# Recognition of a bacterial DUF503 protein by a nanobody

Target, a bacterial DUF503 domain-containing protein: MVVVGAVKIELYIHGAQGLKEKRSVVKRVLNRLRENFPVSAAEVEDMDLHQKAVIACALVTNDKSHANSVLDKLVDYLVGTGLCEVGRASIELINL

Starting binder, a nanobody (VHH): QVQLVESGGGLVQPGRSLRLSCAASGYDIKDYIMAWYRQAPGKQRELVASISLLGGTKYADSVKGRFTISRDNGKNTVYLQMNSLKPEDTAVYYCNVFNSGYWGQGTQVTVSS

Co-folded model of the target and the binder:
């Protein structure tokens, strides 16, 4: 059984005054997530917005409960860092 | 326009229970980490409880074992069950998306000894 867990997360960077500053915050977020969770992560939407980004994280496992647990904890972790405001987030599991 | 409307507060004696409700409109709470906060007179607003996307809960030490946060995504509503109420629980209670900057009017809880 192959399970792909994915989460898409909206980020708001209220103090960013340009794309360079926004992308610096997003890079820091992505690095922290990769360091603390067994996921691939990338910015995926709103690349041209100065104060909003959408990132996605994904992992492969054989256990739906594991995928859910990791991704749920990942979003909680991100909120707890205070690096930016976390908006909408949605977790989806895909069986291959 | 996003709105969160808290209800269920009141005046109760110590040791009694209240259930607070938070009805959301303008967005689906299923996509957000939701929280209850409270603010007593002269104090800063404090986090009371939070509930993750998939139902994981966290509580302030002062309320663990007495309060239970829950959510019903189908009703777009967050709840706080408050048992064994104490005078120090007296505050205005607010429901919010974790990290939101806008606050509603809240609901007053008064525990009178």
């Amino acid at each position: 059984m192959v399970v792909v867990g994915a989460v898409k997360i909206e980020l708001y960077i209220h103090g960013a005054q340009g794309l360079k500053e926004k992308r610096s915050v997003v890079k820091r977020v992505l690095n922290r997530l990769r360091e603390n969770f067994p996921v691939s992560a990338a910015e995926v939407e709103d690349m041209d917005l100065h104060q909003k980004a959408v990132i996605a994280c994904a992992l492969v496992t054989n256990d739906k409960s594991h995928a859910n647990s990791v991704l749920d904890k990942l979003v909680d972790y991100l909120v707890g860092t205070g690096l930016c405001e976390v908006g909408r987030a949605s977790i989806e599991l895909i069986n291959l | 326009q996003v709105q969160l409307v808290e209800s269920g507060g009141g005046l109760v004696q110590p040791g009694r229970s209240l259930r607070l409700s938070c009805a959301a409109s303008g967005y689906d709470i299923k996509d957000y980490i939701m929280a209850w906060y409270r603010q007593a007179p002269g104090k800063q607003r404090e986090l009371v409880a939070s509930i993750s996307l998939l139902g994981g809960t966290k509580y302030a030490d002062s309320v663990k074992g007495r309060f239970t946060i829950s959510r019903d995504n189908g009703k777009n509503t967050v709840y706080l069950q408050m048992n064994s109420l104490k005078p120090e629980d007296t505050a205005v209670y607010y429901c919010n998306v974790f990290n939101s900057g806008y606050w509603g009017q809240g609901t007053q809880v008064t525990v009178s000894s």

The site on the target combined a helical face (N68, D72, K73, V75, D76 and V79), loop residues G82 and C84, and a strand segment from E85 to I91. Numbering is sequential along each chain and follows no antibody scheme. All structures and outcomes described here are computed predictions, untested by experiment.

In the starting complex, the binder's CDR1 residues D31 and Y32 lay along the target's strand, while I33 rested on its helix. In CDR2, S52, L53 and L54 gathered around the target's D72, and F98 of CDR3 touched the target's V79. Each mutant was made from, and compared with, the best design so far, called the working design.

## 1. S52P

According to the prediction, S52P made the binder far worse at holding the target. S52 in CDR2 had formed a hydrogen bond with the target's D72, whereas the mutant could not be placed on the target with confidence. Proline lacks both a hydroxyl and a backbone NH, and it restricts the chain, so it may have removed that bond and distorted the loop as well. Serine was kept.

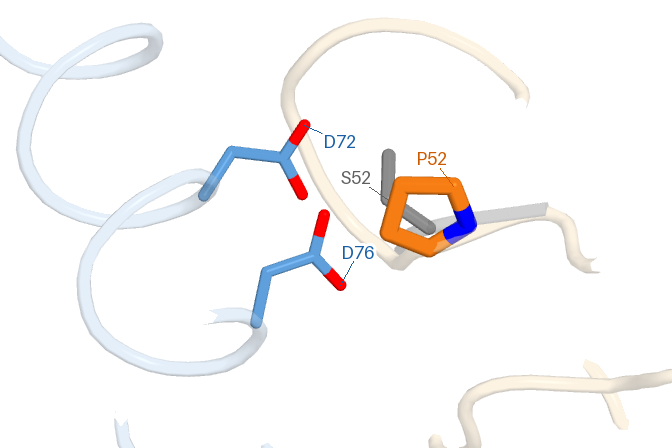
S52P laid onto the earlier design's pose near target D72 and D76, with the old side chain gray, the new one orange and the target's residues blue. In every panel, a dashed line is a polar contact in that particular model; the text counts only contacts that most of the models share.

## 2. D31G + L53Y + K58R + F98W

In the D31G + L53Y + K58R + F98W mutant, predicted recognition of the target was much poorer. The binder's D31 had lain against target R88 and shared a backbone hydrogen bond with A89. Its L53 had nestled among target V75, A89 and I91, its K58 had grazed D76, and its F98 had covered V79.

No reliable pose emerged. Tyrosine may have crowded the leucine's niche, or glycine loosened CDR1, but the individual effects could not be separated. None of the mutations was retained.

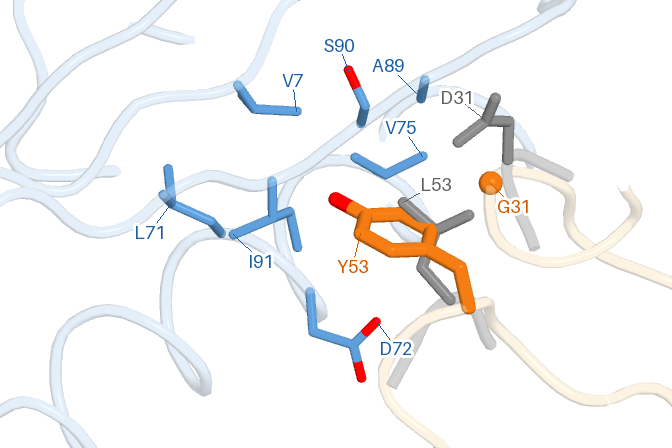
L53Y and D31G laid onto the earlier design's pose, with target residues including D72, V75, A89 and I91.

## 3. Y32R + L53N + K58R + F98G

When Y32R + L53N + K58R + F98G was introduced, computed binding weakened sharply. The binder gave up the Y32 ring that had lain on target G87 and R88, the leucine facing V75, A89 and I91, and the phenylalanine over V79. At its position 58, on the fringe near target D76, the charge stayed positive.

The mutant's position on the target was uncertain. Lost nonpolar surface and a new positive charge beside target R88 were both plausible causes, and the starting sequence remained the working design.

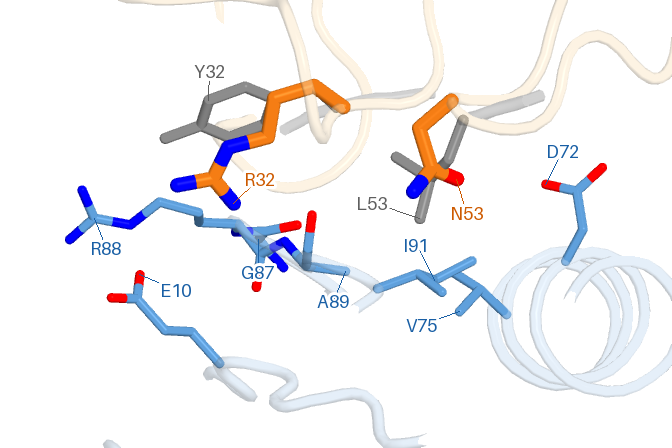
L53N and Y32R laid onto the earlier design's pose, with target residues including V75, G87, R88, A89 and I91.

## 4. L54W

The binder with L54W was expected to bind far less avidly than the working design. L54 in CDR2 had fitted against target N68, D72 and I91, with its backbone hydrogen-bonded to D72. The mutant yielded no dependable complex, perhaps because a broad, rigid indole could not occupy the leucine's space while the backbone stayed within reach of the aspartate. Leucine was kept.

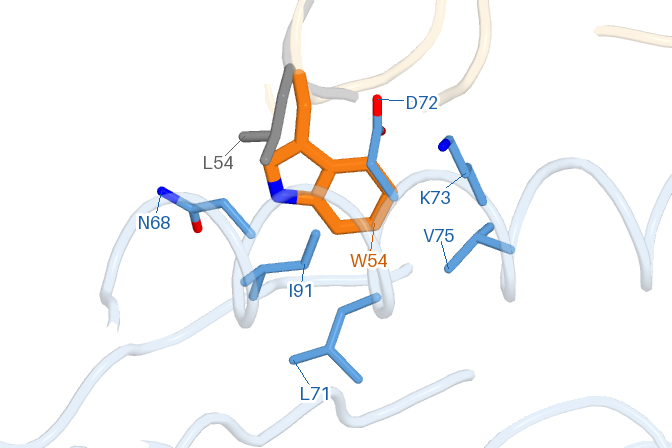
L54W laid onto the earlier design's pose, with target residues including N68, D72 and I91.

## 5. D31F

D31F made the binder better at holding the target, according to the prediction. Like the aspartate, F31 in CDR1 rested on target R88 and kept the backbone hydrogen bond with A89, but it also reached S90. A flat ring can lie along an arginine side chain and cover more of a strand's surface, which may have outweighed the loss of a negative charge near R88. This mutant became the working design.

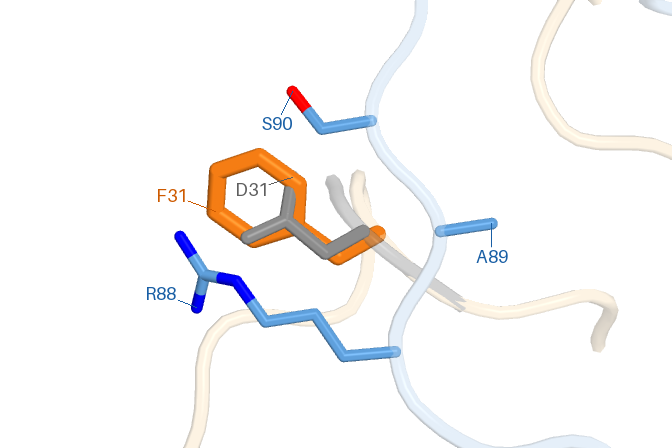
D31F beside target R88, A89 and S90.

## 6. F31L

In the F31L mutant, modelled recognition was much poorer. The phenylalanine's contacts with target R88, A89 and S90 gave way to a complex too uncertain to interpret. Since even aspartate had supported a defined pose here, hydrophobicity alone evidently did not account for the benefit of phenylalanine. Branched leucine may have fitted the strand less well than a flat ring, although the contacts did not explain so large a drop. F31 stayed.

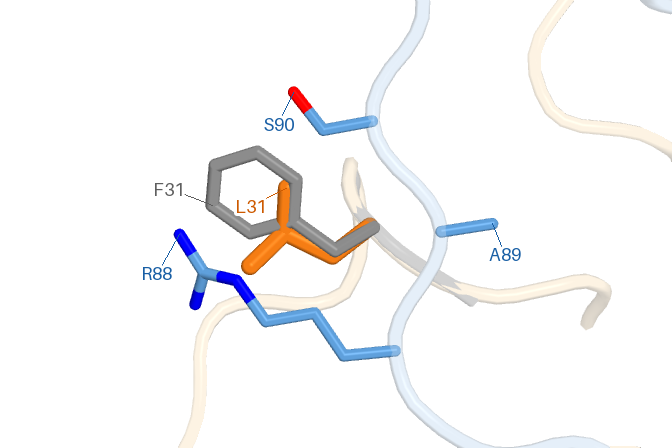
F31L laid onto the earlier design's pose beside target R88, A89 and S90.

## 7. I33L

With I33L introduced, predicted binding stayed about the same. I33 in CDR1 had touched V75, D76 and V79 on the target's helix, and leucine kept D76 and V79 while letting go of V75. The two side chains differ in branching but share size and nonpolar character, and the V75 contact appeared dispensable. The working design was unchanged.

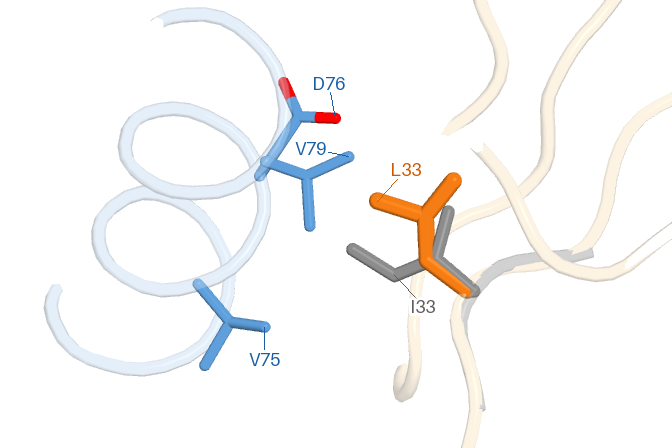
I33L facing target V75, D76 and V79.

## 8. L54F

The L54F binder was predicted to bind much less avidly than the working design. Yet F54 met the same target residues as leucine, N68, D72 and I91, and preserved the backbone hydrogen bond to D72. The contacts therefore did not explain the loss. Taken with L54W, the result suggested that this position accommodated aromatic bulk poorly, and leucine was again retained.

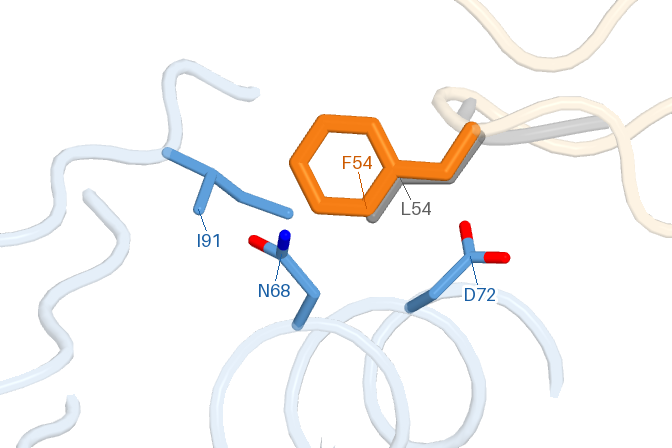
L54F among target N68, D72 and I91.

## 9. I33V

By the prediction, I33V left the binder better able to hold the target. Valine, shorter by one carbon, withdrew from target V75 and D76 and kept only the contact with V79. The smaller side chain may have let the surrounding loops settle more comfortably on the helix, or spared the charged D76 a nonpolar neighbour. The mutation joined F31 in the working design.

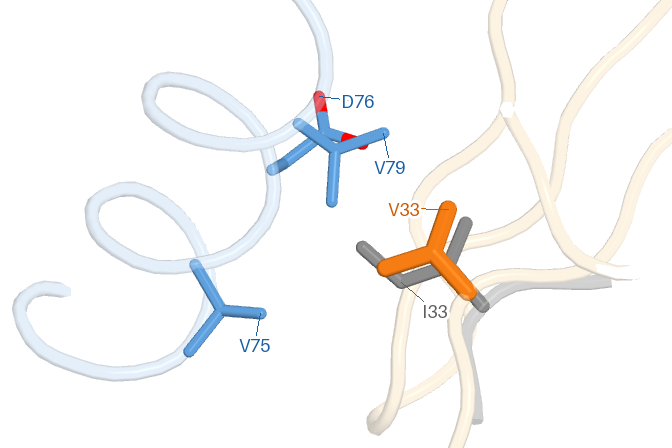
I33V facing target V75, D76 and V79.

## 10. Y32T + S52D + L53A + G56L

In the Y32T + S52D + L53A + G56L mutant, computed recognition was far poorer, and no trustworthy pose was found. Threonine and alanine reduced the binder side chains that had covered target G87 and R88 and the V75, A89 and I91 patch. Aspartate replaced a serine that had bonded to target D72 and leaned on D76, inviting repulsion from both. Leucine added bulk where the binder's G56 had only skimmed D72. Any of these could have contributed, and all were discarded.

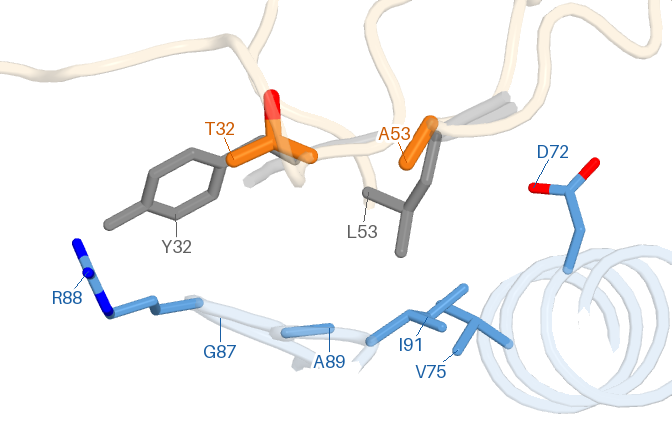
L53A and Y32T laid onto the earlier design's pose, with target D72, V75, G87, R88, A89 and I91.

## 11. V33Y

Introducing V33Y weakened the predicted binding. Tyrosine kept valine's contact with target V79 and also pressed against D76 and hydrogen-bonded to it, while the binder's K58 came to rest on D76 too. The added contacts brought no net benefit, possibly because the large ring held the binder in a less favorable position against the helix. Valine was kept.

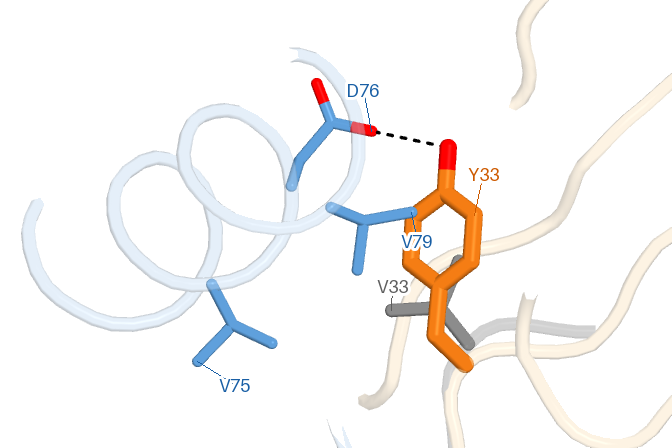
V33Y facing target V75, D76 and V79.

## 12. F98Y

The binder with F98Y was expected to bind about as avidly as the working design. Either ring at this CDR3 position lay on the target's V79, and the added hydroxyl found no hydrogen-bonding partner on the target. It seemed neither to help nor to obstruct, so the mutation was not carried forward.

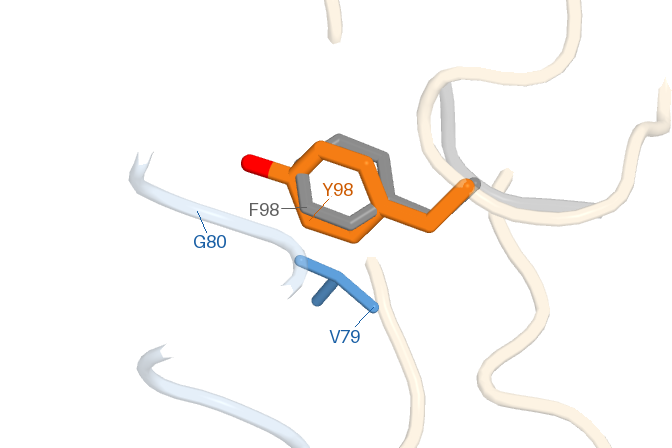
F98Y near target V79 and G80.

## 13. L53M

According to the prediction, L53M made the binder worse at holding the target. Methionine reproduced leucine's contacts with target V75, A89 and I91 and its backbone hydrogen bond to D72, but the binder's neighbouring L54 lost touch with I91. The longer, more flexible side chain may have filled the patch less snugly and displaced its neighbour. L53 remained.

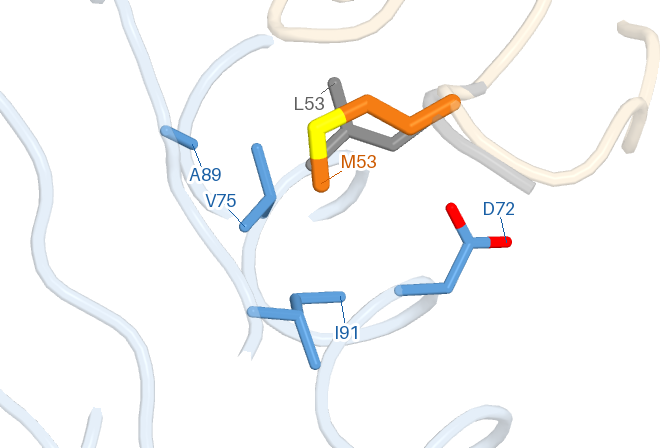
L53M among target D72, V75, A89 and I91.

## 14. S100H

In the S100H mutant, modelled recognition was intact but no better. S100 in CDR3 had only brushed the target's E85, whereas histidine lay against it and formed a hydrogen bond. Such a bond at the edge of an interface competes with water, which could explain the lack of a clear gain. The working design kept serine.

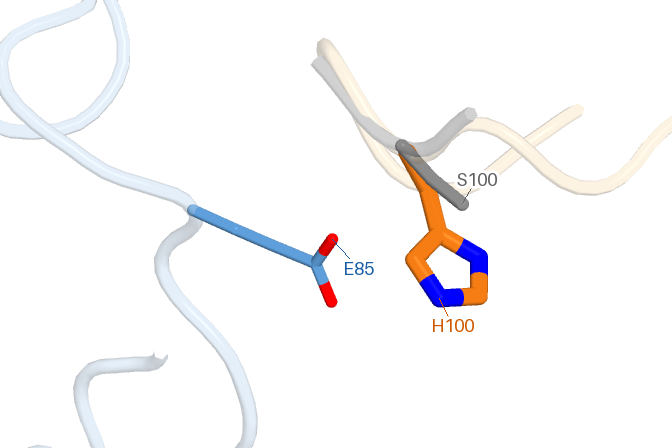
S100H beside target E85.

## 15. V33Q

When V33Q was introduced, predicted binding fell steeply. Glutamine touched and hydrogen-bonded to target D76 but abandoned V79. Isoleucine, leucine, valine and tyrosine had all maintained that contact, which suggested that nonpolar cover for V79 mattered more here than a polar bond to D76. The mutation was dropped.

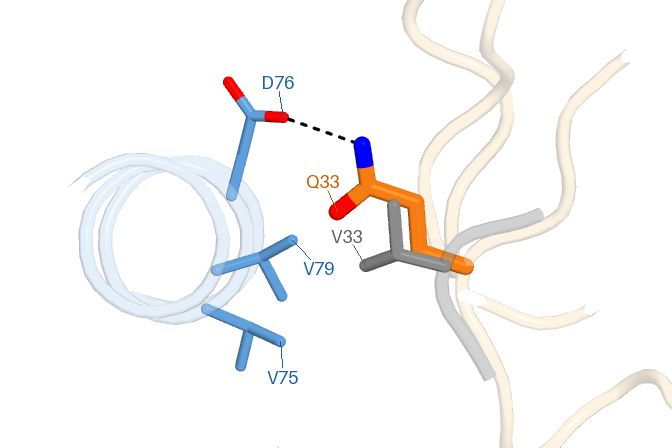
V33Q facing target V75, D76 and V79.

## 16. G56R + T57P + F98A + S100N

The binder with G56R + T57P + F98A + S100N was predicted to bind more avidly than the working design. In CDR2, where glycine had scarcely reached the target, R56 formed a salt bridge with D72 and lay against K73. Position 57 made no lasting target contact as either threonine or proline, though proline may have stiffened the loop. In CDR3, A98 only grazed target V79 and V86, giving up the ring's packing on V79, while N100 gained a hydrogen bond to E85.

The salt bridge was an attractive explanation, but no mutant isolated it. The whole set passed into the working design.

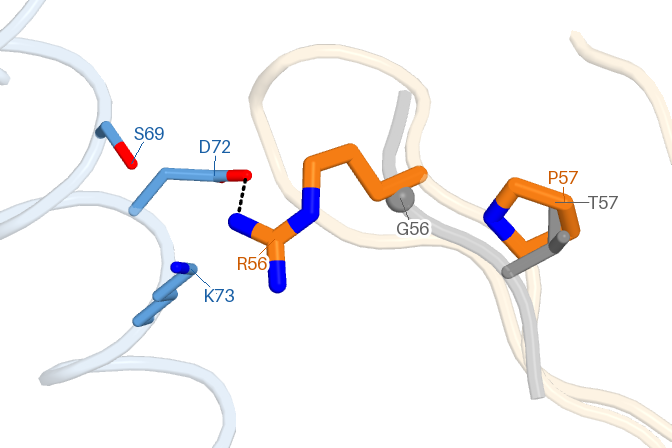
G56R and T57P near target S69, D72 and K73.

## 17. L53P

L53P made the binder worse at holding the target in the prediction. Proline still touched target V75, but it lost A89 and I91 and, having no backbone NH, could not donate the hydrogen bond to D72. Farther away, the binder's N100 lost its bond to target E85. Leucine appeared to serve through both its backbone and its side chain, and it was retained.

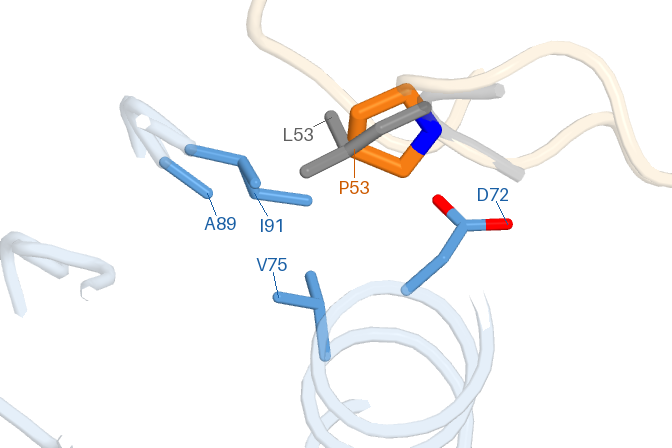
L53P among target D72, V75, A89 and I91.

## 18. S52N

In the S52N mutant, predicted recognition was much poorer. Asparagine kept a hydrogen bond to target D72 and added one to D76, against which it also packed. However, the binder's L53 lost its backbone bond to D72, its L54 left I91, and its K58 lost the salt bridge it had by then formed with D76. The larger side chain probably bonded at the cost of pushing the rest of CDR2 out of place. Serine stayed.

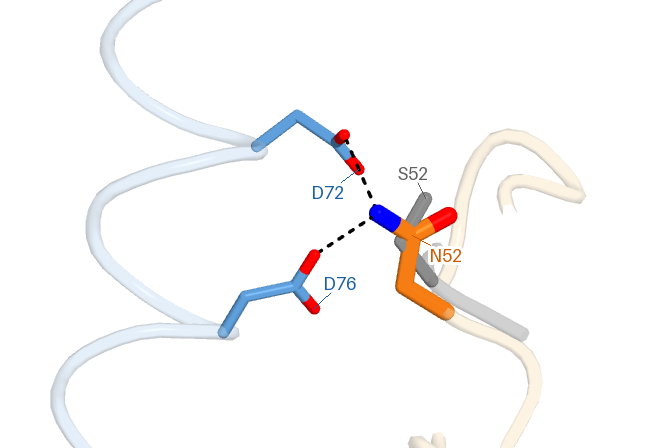
S52N beside target D72 and D76.

## 19. Y32F + V33S + R56N + N100L

With Y32F + V33S + R56N + N100L introduced, computed binding weakened greatly. The binder's F32 still lay on target G87 and R88, but S33 exchanged the V79 contact for a hydrogen bond to D76. N56 made only a glancing contact with target D72, without the salt bridge or the packing on K73, and L100 touched E85 without bonding to it. The binder also lost the packing of F31 on target A89 and the salt bridge from K58 to D76.

The change at position 33 echoed V33Q, but the loss could not be assigned to any one mutation. None was adopted.

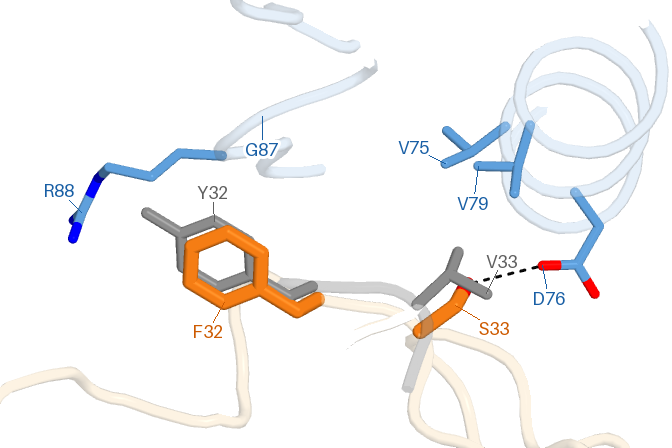
Y32F and V33S with target V75, D76, V79, G87 and R88.

## The final design and the target's preferences

The best design overall was mutant 16, which carried D31F + I33V + G56R + T57P + F98A + S100N. It had a confidently modelled interface and was predicted to bind far better than the starting nanobody.

Final sequence: QVQLVESGGGLVQPGRSLRLSCAASGYDIKFYVMAWYRQAPGKQRELVASISLLGRPKYADSVKGRFTISRDNGKNTVYLQMNSLKPEDTAVYYCNVANNGYWGQGTQVTVSS

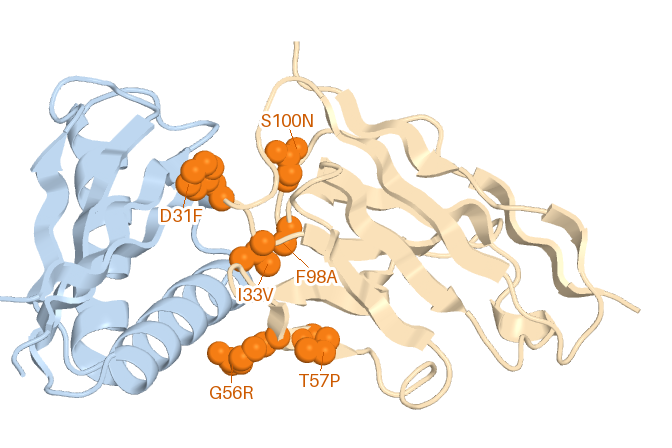
The whole final complex, with the target pale blue, the binder pale orange and the side chains that differ from the start as orange spheres.

The predictions favored a closely fitted CDR2 around the target's D72. This meant a small hydrogen-bonding serine at binder position 52, and leucines at 53 and 54 whose backbones bonded to D72. The side chain of L53 covered target V75, A89 and I91, while that of L54 met N68 and I91. Positive charges from the binder's R56 and K58 complemented target D72 and D76, although their separate contributions were not established.

In CDR1, the predictions favored phenylalanine at 31, lying along target R88 to S90 with a backbone bond to A89, and a small nonpolar valine at 33 against V79. A ring at 32 covered target G87 and R88, but was never tested alone. CDR3 appeared more permissive: the best design did without a ring at 98, and its N99 and N100 bonded to the target's C84 backbone and E85, respectively.

The substitutions to avoid, by these predictions, were leucine at binder position 31, tyrosine or glutamine at 33, proline or asparagine at 52, methionine or proline at 53, and aromatic rings at 54. Above all, they disfavored new hydrogen bonds to the target's D76 that came at the expense of the packing on V79 or the fit around D72.